Nanobody design against a helix and loop of Endonuclease VII

This site on Endonuclease VII poses a problem of mixed chemistry. A polar helix end runs into a loop where two lysines and a glutamate lie among hydrophobic residues and exposed backbone, so a binder has to accommodate opposite charges within a short stretch.

Target sequence: MYSLNHNKPKSSQTATPSKYPQGHFKDKKCKCCNLVFKPKSPAELYCSDRCKDRGIQTAYLMRSYGITLDDYEEMLESQKGLCKICGTEGFAMNPKVHKIKLVVDHCRTKGNVRGLLCHNCNRALGLLKDNVKSLQAAIEYLNV

Starting nanobody (VHH): EVQLVESGGGLVQAGGSLRLSCVASGITVEISFLAWYRQPPGNERDWVATIVGGYTKYADSVKGRFTVSRDNAKNTLYLQMNSLEPEDTATYYCWDQRNKIWGQGTLVTVSS

Predicted structure:
Amino acid sequence: MYSLNHNKPKSSQTATPSKYPQGHFKDKKCKCCNLVFKPKSPAELYCSDRCKDRGIQTAYLMRSYGITLDDYEEMLESQKGLCKICGTEGFAMNPKVHKIKLVVDHCRTKGNVRGLLCHNCNRALGLLKDNVKSLQAAIEYLNV
Amino acid sequence: EVQLVESGGGLVQAGGSLRLSCVASGITVEISFLAWYRQPPGNERDWVATIVGGYTKYADSVKGRFTVSRDNAKNTLYLQMNSLEPEDTATYYCWDQRNKIWGQGTLVTVSS
């Protein structure tokens, strides 16, 4: 019998059985939530699309700013989604990659995260080198 | 030294109105990141409203009834509370998000 070497005939996709039959993979811990799950492939790291999306964003934030997505979301909630300087909700600079509207700002001298800013406020601080005296001088200049 | 001093609390009938004040020193209210919180008796502190720059946000439970505003000349933050309900009974606090400073609170009691 030709059969049944796992290339079973079916509908238009019947000849494409799972490369890994159900029950052949050991349970894993999800890299996002740490809950045990049954992976569909040996390379699967996350228990759901939600956890996968959150895990990828956490990896980005950790590389870029040394924080988790949970840390970011806590700051965002404490600021009610508003830029800590100007109060705008901001905008996503690259919405096809991520939907983050506010960027993480940190003190270069102390190394701590100061909060979340819109892109414009973050750039403005950077262009003035986070220098308080320069910012104070700019205020005086504008108050003619 | 940042200080926030709330006032204007008191007893008010359901359906009534009240305006709370938060007089600030050591900061400039116009450019500050400020909020109102409230603590109902025996409960945790709840967010009410936030003002920063030209933007305001409100908790769903108070939208359409409460309005936050500023008087920059008096360096004062206001909370106008309309259509008050017994559930609005709480101690109301002014909060400076940047400096992490609370006021002492002002008690609002809404009677039925």

All structures and effects here come from computer prediction, and none has been confirmed by experiment. Numbering is sequential along each chain and follows no antibody scheme. Every change is to the nanobody, and each mutant is compared with the parent, meaning the best design so far.

1. p.Tyr55Arg replaces a CDR2 ring that rests against target Cys86, Gly87 and Thr88. It is predicted to be deleterious, and the parent stays. The mutant has no reliable placement on the target; a long, positive side chain may suit this uncharged stretch poorly.

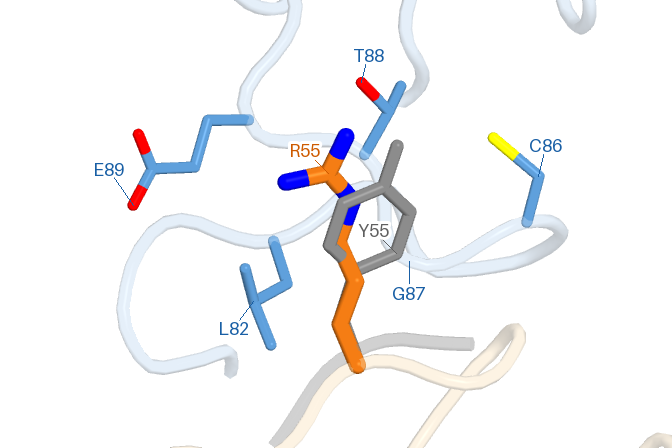
p.Tyr55Arg overlaid on the parent's pose near target Cys86, Gly87 and Thr88, with the old side chain gray, the new one orange and target residues blue. Each close-up shows one of several predicted models, with close polar atoms joined by dashes; the discussion ignores those that don't recur across predictions.

2. p.Gln97Asp alters a CDR3 residue that hydrogen-bonds to target Ser78. The modelled interaction gets much stronger, and this mutant becomes the parent. Asp97 forms a salt bridge with target Lys84, while binder Arg98 loses its contacts with Lys84 and Ile85, and binder Lys100 comes close to Lys84's like charge. An acid beside this positive patch apparently outweighs both costs.

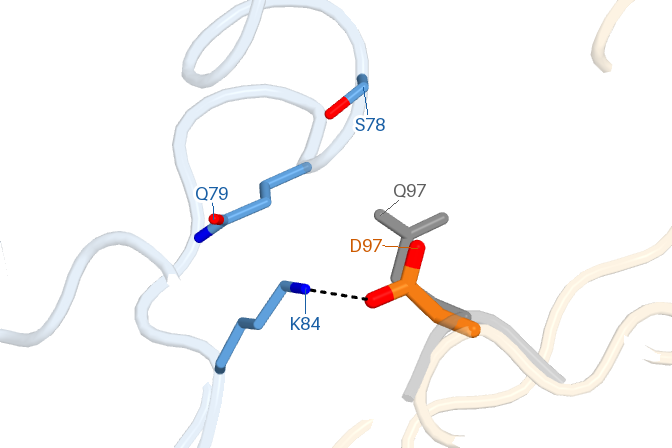
p.Gln97Asp with target Ser78, Gln79 and Lys84.

3. p.Phe33His + p.Asp97Glu changes the CDR1 ring lying against target Gln79 and Lys84 and lengthens the acid paired with Lys84. The pair is predicted to impair binding severely and is dropped. No dependable pose emerges. Histidine is smaller and more polar than phenylalanine, but this mutant cannot separate the two effects.

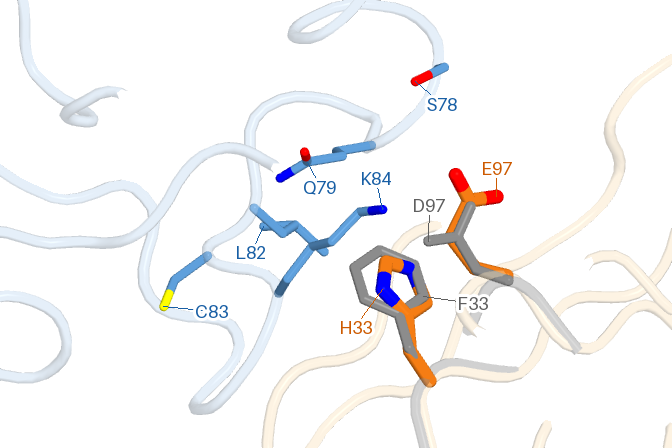
p.Phe33His + p.Asp97Glu overlaid on the parent's pose near target Ser78, Gln79 and Lys84.

4. p.Phe33Ile puts an aliphatic side chain in place of the ring touching target Gln79 and Lys84. The predicted effect is strongly deleterious, so Phe33 stays. The complex cannot be modelled with confidence. Hydrophobicity alone seems insufficient, perhaps because isoleucine branches next to the backbone and has less reach.

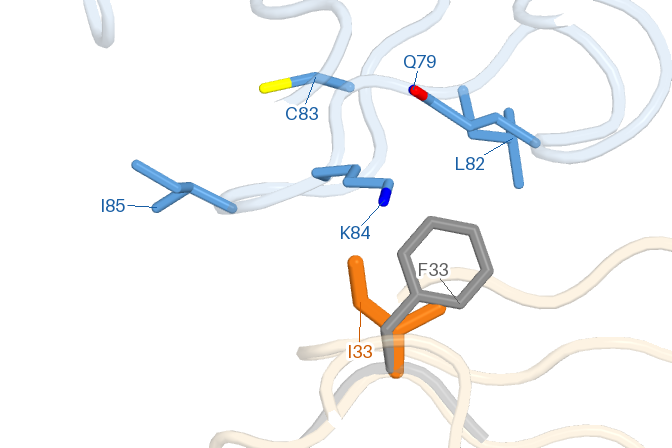
p.Phe33Ile overlaid on the parent's pose near target Gln79, Leu82 and Lys84.

5. p.Lys57Leu replaces a CDR2 lysine that forms a salt bridge with target Glu89, hydrogen-bonds to the Lys80 backbone and lies against Lys80 and Leu82. The modelled interaction gets much weaker, and the parent is kept. The pose is uncertain, but leucine can make neither polar bond, which probably explains the loss.

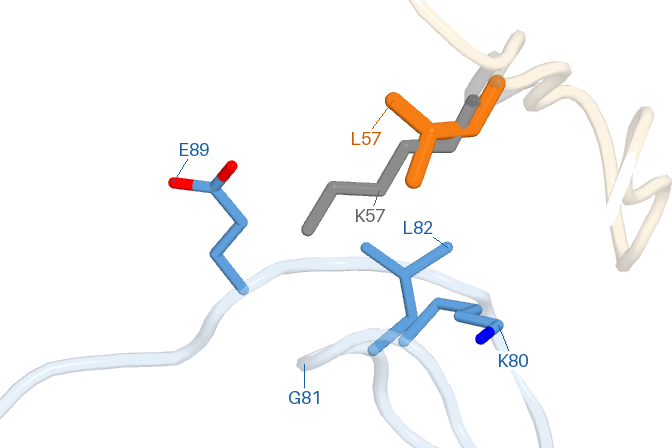
p.Lys57Leu with target Lys80, Leu82 and Glu89.

6. p.Phe33Met + p.Gly53Pro swaps the ring against target Gln79 and Lys84 for a flexible chain and replaces a CDR2 glycine that grazes Cys86. Together they are predicted to be highly deleterious, and neither is retained. No convincing pose is found. Proline could distort CDR2, although this pair alone cannot assign the cause.

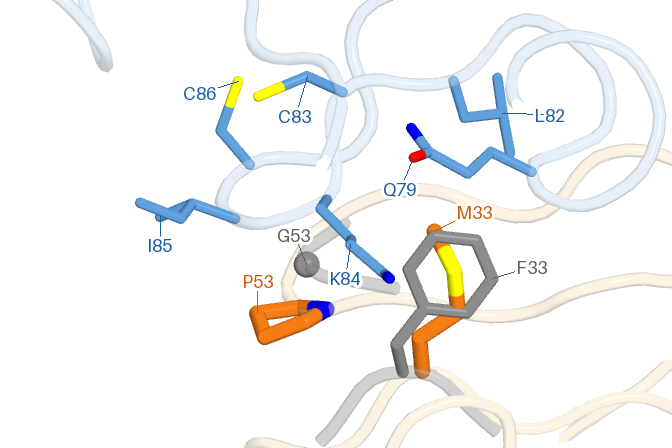
p.Phe33Met + p.Gly53Pro with target Gln79, Lys84 and Cys86.

7. p.Asp97Tyr exchanges the partner of target Lys84 for an aromatic residue. Predicted binding is greatly impaired, so Asp97 remains. With no trustworthy pose to inspect, the likely reasons are lost negative charge and added bulk.

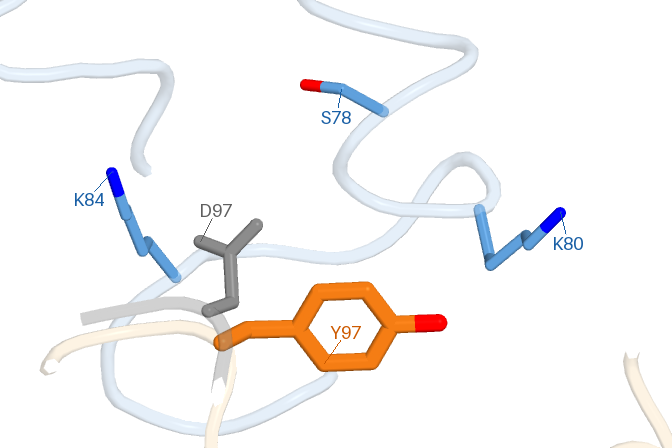
p.Asp97Tyr with target Ser78, Lys80 and Lys84.

8. p.Val52Gln + p.Lys57Tyr alters a CDR2 valine that sits against target Leu82 and Gly87, along with the lysine contacting Lys80, Leu82 and Glu89. The modelled interaction weakens sharply, and the parent stands. The mutant has no well-defined pose. Losing the salt bridge could be enough, so the effect of a polar residue at 52 remains unknown.

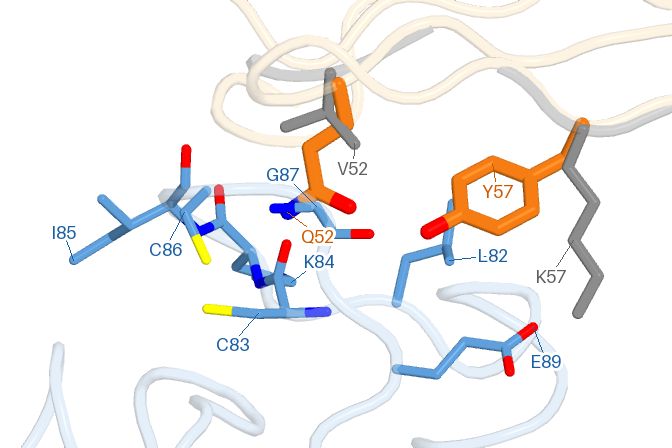
p.Val52Gln + p.Lys57Tyr overlaid on the parent's pose near target Leu82, Gly87 and Glu89.

9. p.Thr50Gln lengthens a CDR2 residue that only brushes target Lys80 and Leu82. It is predicted to be strongly deleterious and is discarded. Its placement is unreliable, and such slight original contacts do not explain the loss, though room here may be limited.

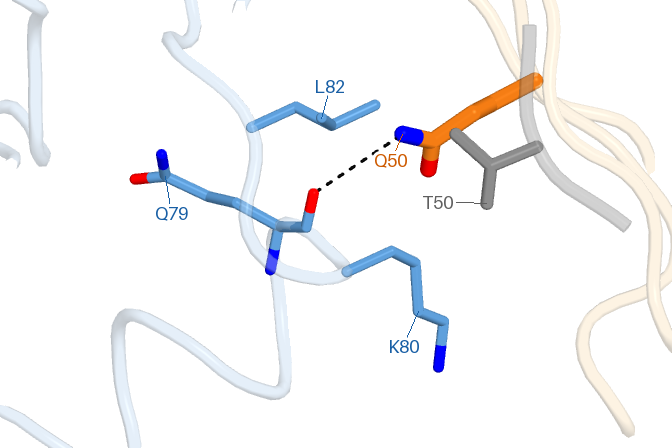
p.Thr50Gln with target Gln79, Lys80 and Leu82.

10. p.Lys57Phe puts a ring where lysine reaches target Glu89, Leu82 and Lys80. The change is predicted to impair binding markedly, and Lys57 is kept. No credible pose results. As with leucine, a nonpolar surface apparently cannot substitute for the charged amine.

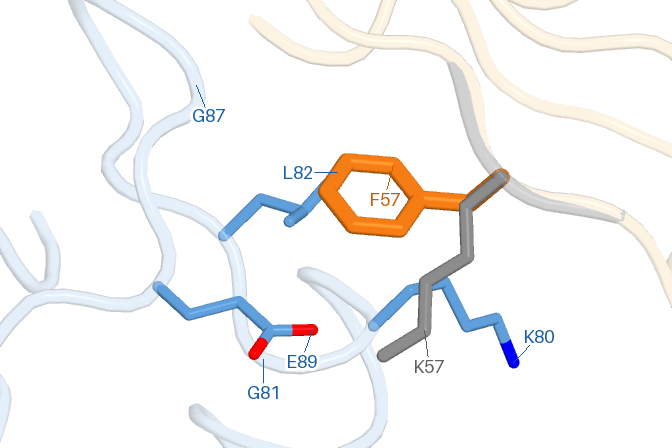
p.Lys57Phe overlaid on the parent's pose near target Lys80, Leu82 and Glu89.

11. p.Tyr55Lys + p.Lys57His replaces both the ring on target Cys86, Gly87 and Thr88 and the lysine bonded to Lys80 and Glu89. The modelled interaction gets weaker, leaving the parent in place. Lys55 only skims the tyrosine's former partners. His57 touches Leu82 and hydrogen-bonds to the Gly87 backbone, but lacks the bonds to Lys80 and Glu89. Either change could account for the decline.

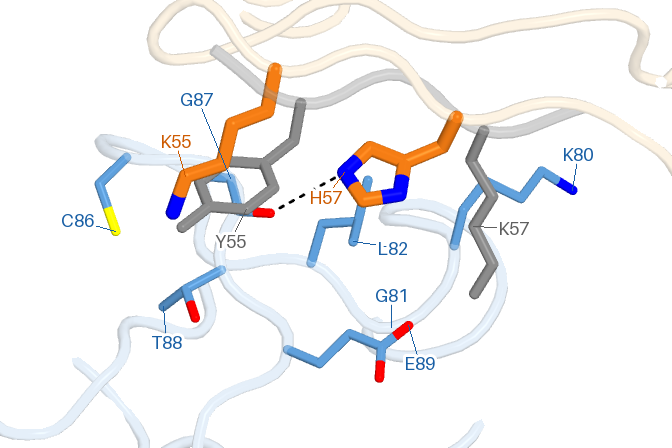
p.Tyr55Lys + p.Lys57His with target Lys80, Leu82, Cys86, Gly87, Thr88 and Glu89.

12. p.Gly54Gln + p.Tyr55Ala adds a side chain to a CDR2 glycine that grazes target Cys86 and trims the ring covering Cys86, Gly87 and Thr88. This pair is predicted to be beneficial and gives the new parent. Gln54 still makes only marginal contact with Cys86, Ala55 sits against Leu82 and Gly87, and binder Lys57 stops packing against Lys80. A small residue at 55 may let CDR2 settle more comfortably, but neither change is tested alone.

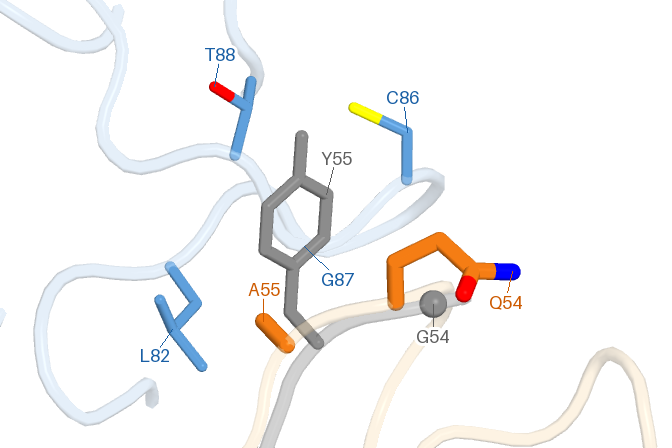
p.Gly54Gln + p.Tyr55Ala with target Leu82, Cys86, Gly87 and Thr88.

13. p.Phe33Met, now by itself, replaces the ring against target Gln79 and Lys84. It is predicted to be neutral and is not carried forward. Met33 keeps both contacts and adds Leu82, while binder Lys57 again packs against Lys80. A long, unbranched hydrophobic chain seems able to stand in for the ring. This points to proline as the problem in mutant 6, although the parent differs.

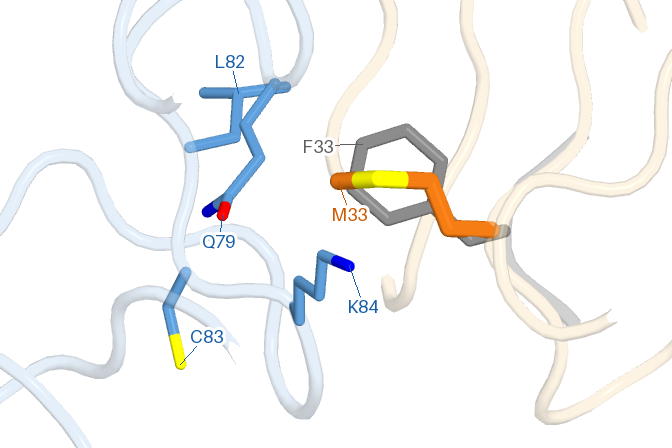
p.Phe33Met with target Gln79, Leu82 and Lys84.

14. p.Asp97Glu extends the acid paired with target Lys84 by one carbon. The change is predicted to improve binding and joins the parent. Glu97 gives up the salt bridge, hydrogen-bonds to Ser78 and lies against Ser78 and Gln79. Binder Arg98 regains its packing and backbone hydrogen bond with Lys84, and Phe33 now touches Leu82. The extra length probably engages the helix while keeping negative charge near the lysines. His33 thus becomes the likelier cause of the loss in mutant 3, again on a different parent.

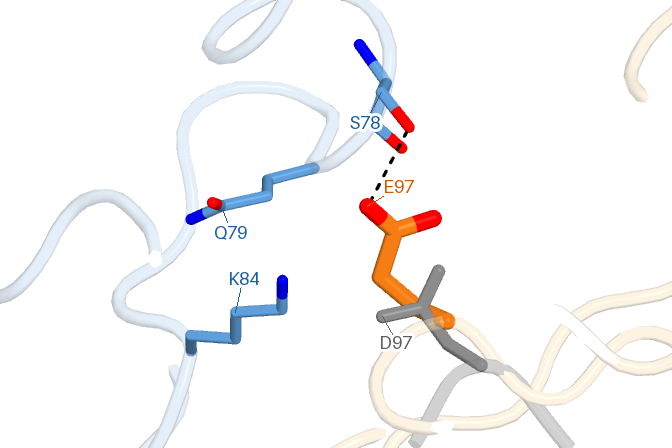
p.Asp97Glu with target Ser78, Gln79 and Lys84.

15. p.Arg98Trp replaces a CDR3 arginine that lies along target Lys84 and hydrogen-bonds to the backbone of Lys84 and Ile85. The modelled interaction is about as strong as before, so Arg98 stays. Trp98 keeps both Lys84 contacts but loses the Ile85 bond, and binder Glu97 trades its Gln79 contact for Lys84. Positive charge therefore seems dispensable at 98.

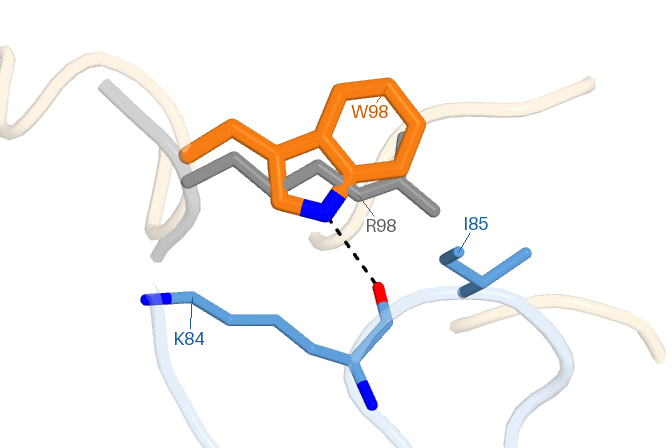
p.Arg98Trp with target Lys84 and Ile85.

16. p.Gly53Glu adds an acidic side chain where glycine has only glancing contact with target Cys86. The predicted effect is neutral, and the parent is unchanged. Glu53 rests against Cys86 but finds no charged partner, which may be why the added contact brings no gain.

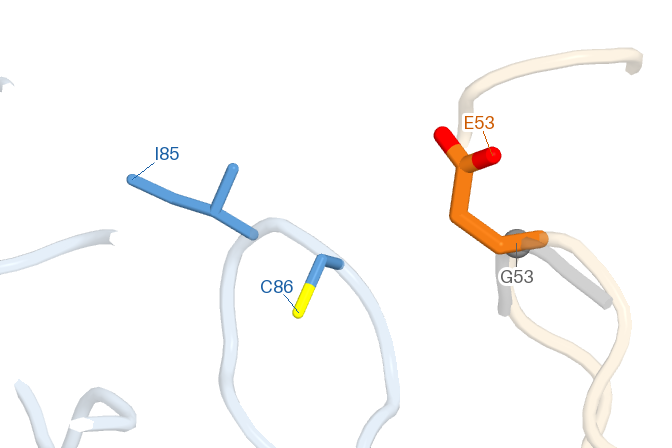
p.Gly53Glu with target Ile85 and Cys86.

The best design is mutant 14, which differs from the start by p.Gly54Gln + p.Tyr55Ala + p.Gln97Glu. Its predicted binding is much stronger than the starting design's, and its interface is modelled with moderate confidence.

Final sequence: EVQLVESGGGLVQAGGSLRLSCVASGITVEISFLAWYRQPPGNERDWVATIVGQATKYADSVKGRFTVSRDNAKNTLYLQMNSLEPEDTATYYCWDERNKIWGQGTLVTVSS

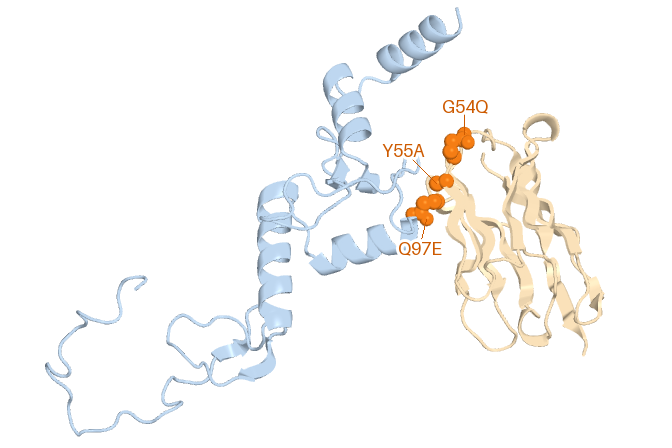
The whole final complex, with the target pale blue, the binder pale orange and side chains that differ from the start as orange spheres.

For this target, the predictions favor charged binder residues at either end of a hydrophobic centre. Position 57 wants lysine, reaching target Glu89 and the Lys80 backbone. Position 97 wants an acid, preferably glutamate against Ser78 and Gln79. Between them, phenylalanine or methionine at 33 covers Gln79, Leu82 and Lys84, while Val52 and Ala55, the latter tested only with Gln54, meet Leu82 and Gly87. Arginine or tryptophan at 98 can hold the Lys84 backbone, and framework Trp47, never varied, rests on Lys80.

The predictions disfavor uncharged replacements at 57, tyrosine at 97, isoleucine at 33, glutamine at 50 and arginine at 55. Histidine at 33, proline at 53 and lysine at 55 are also suspect, though each appears only alongside another change.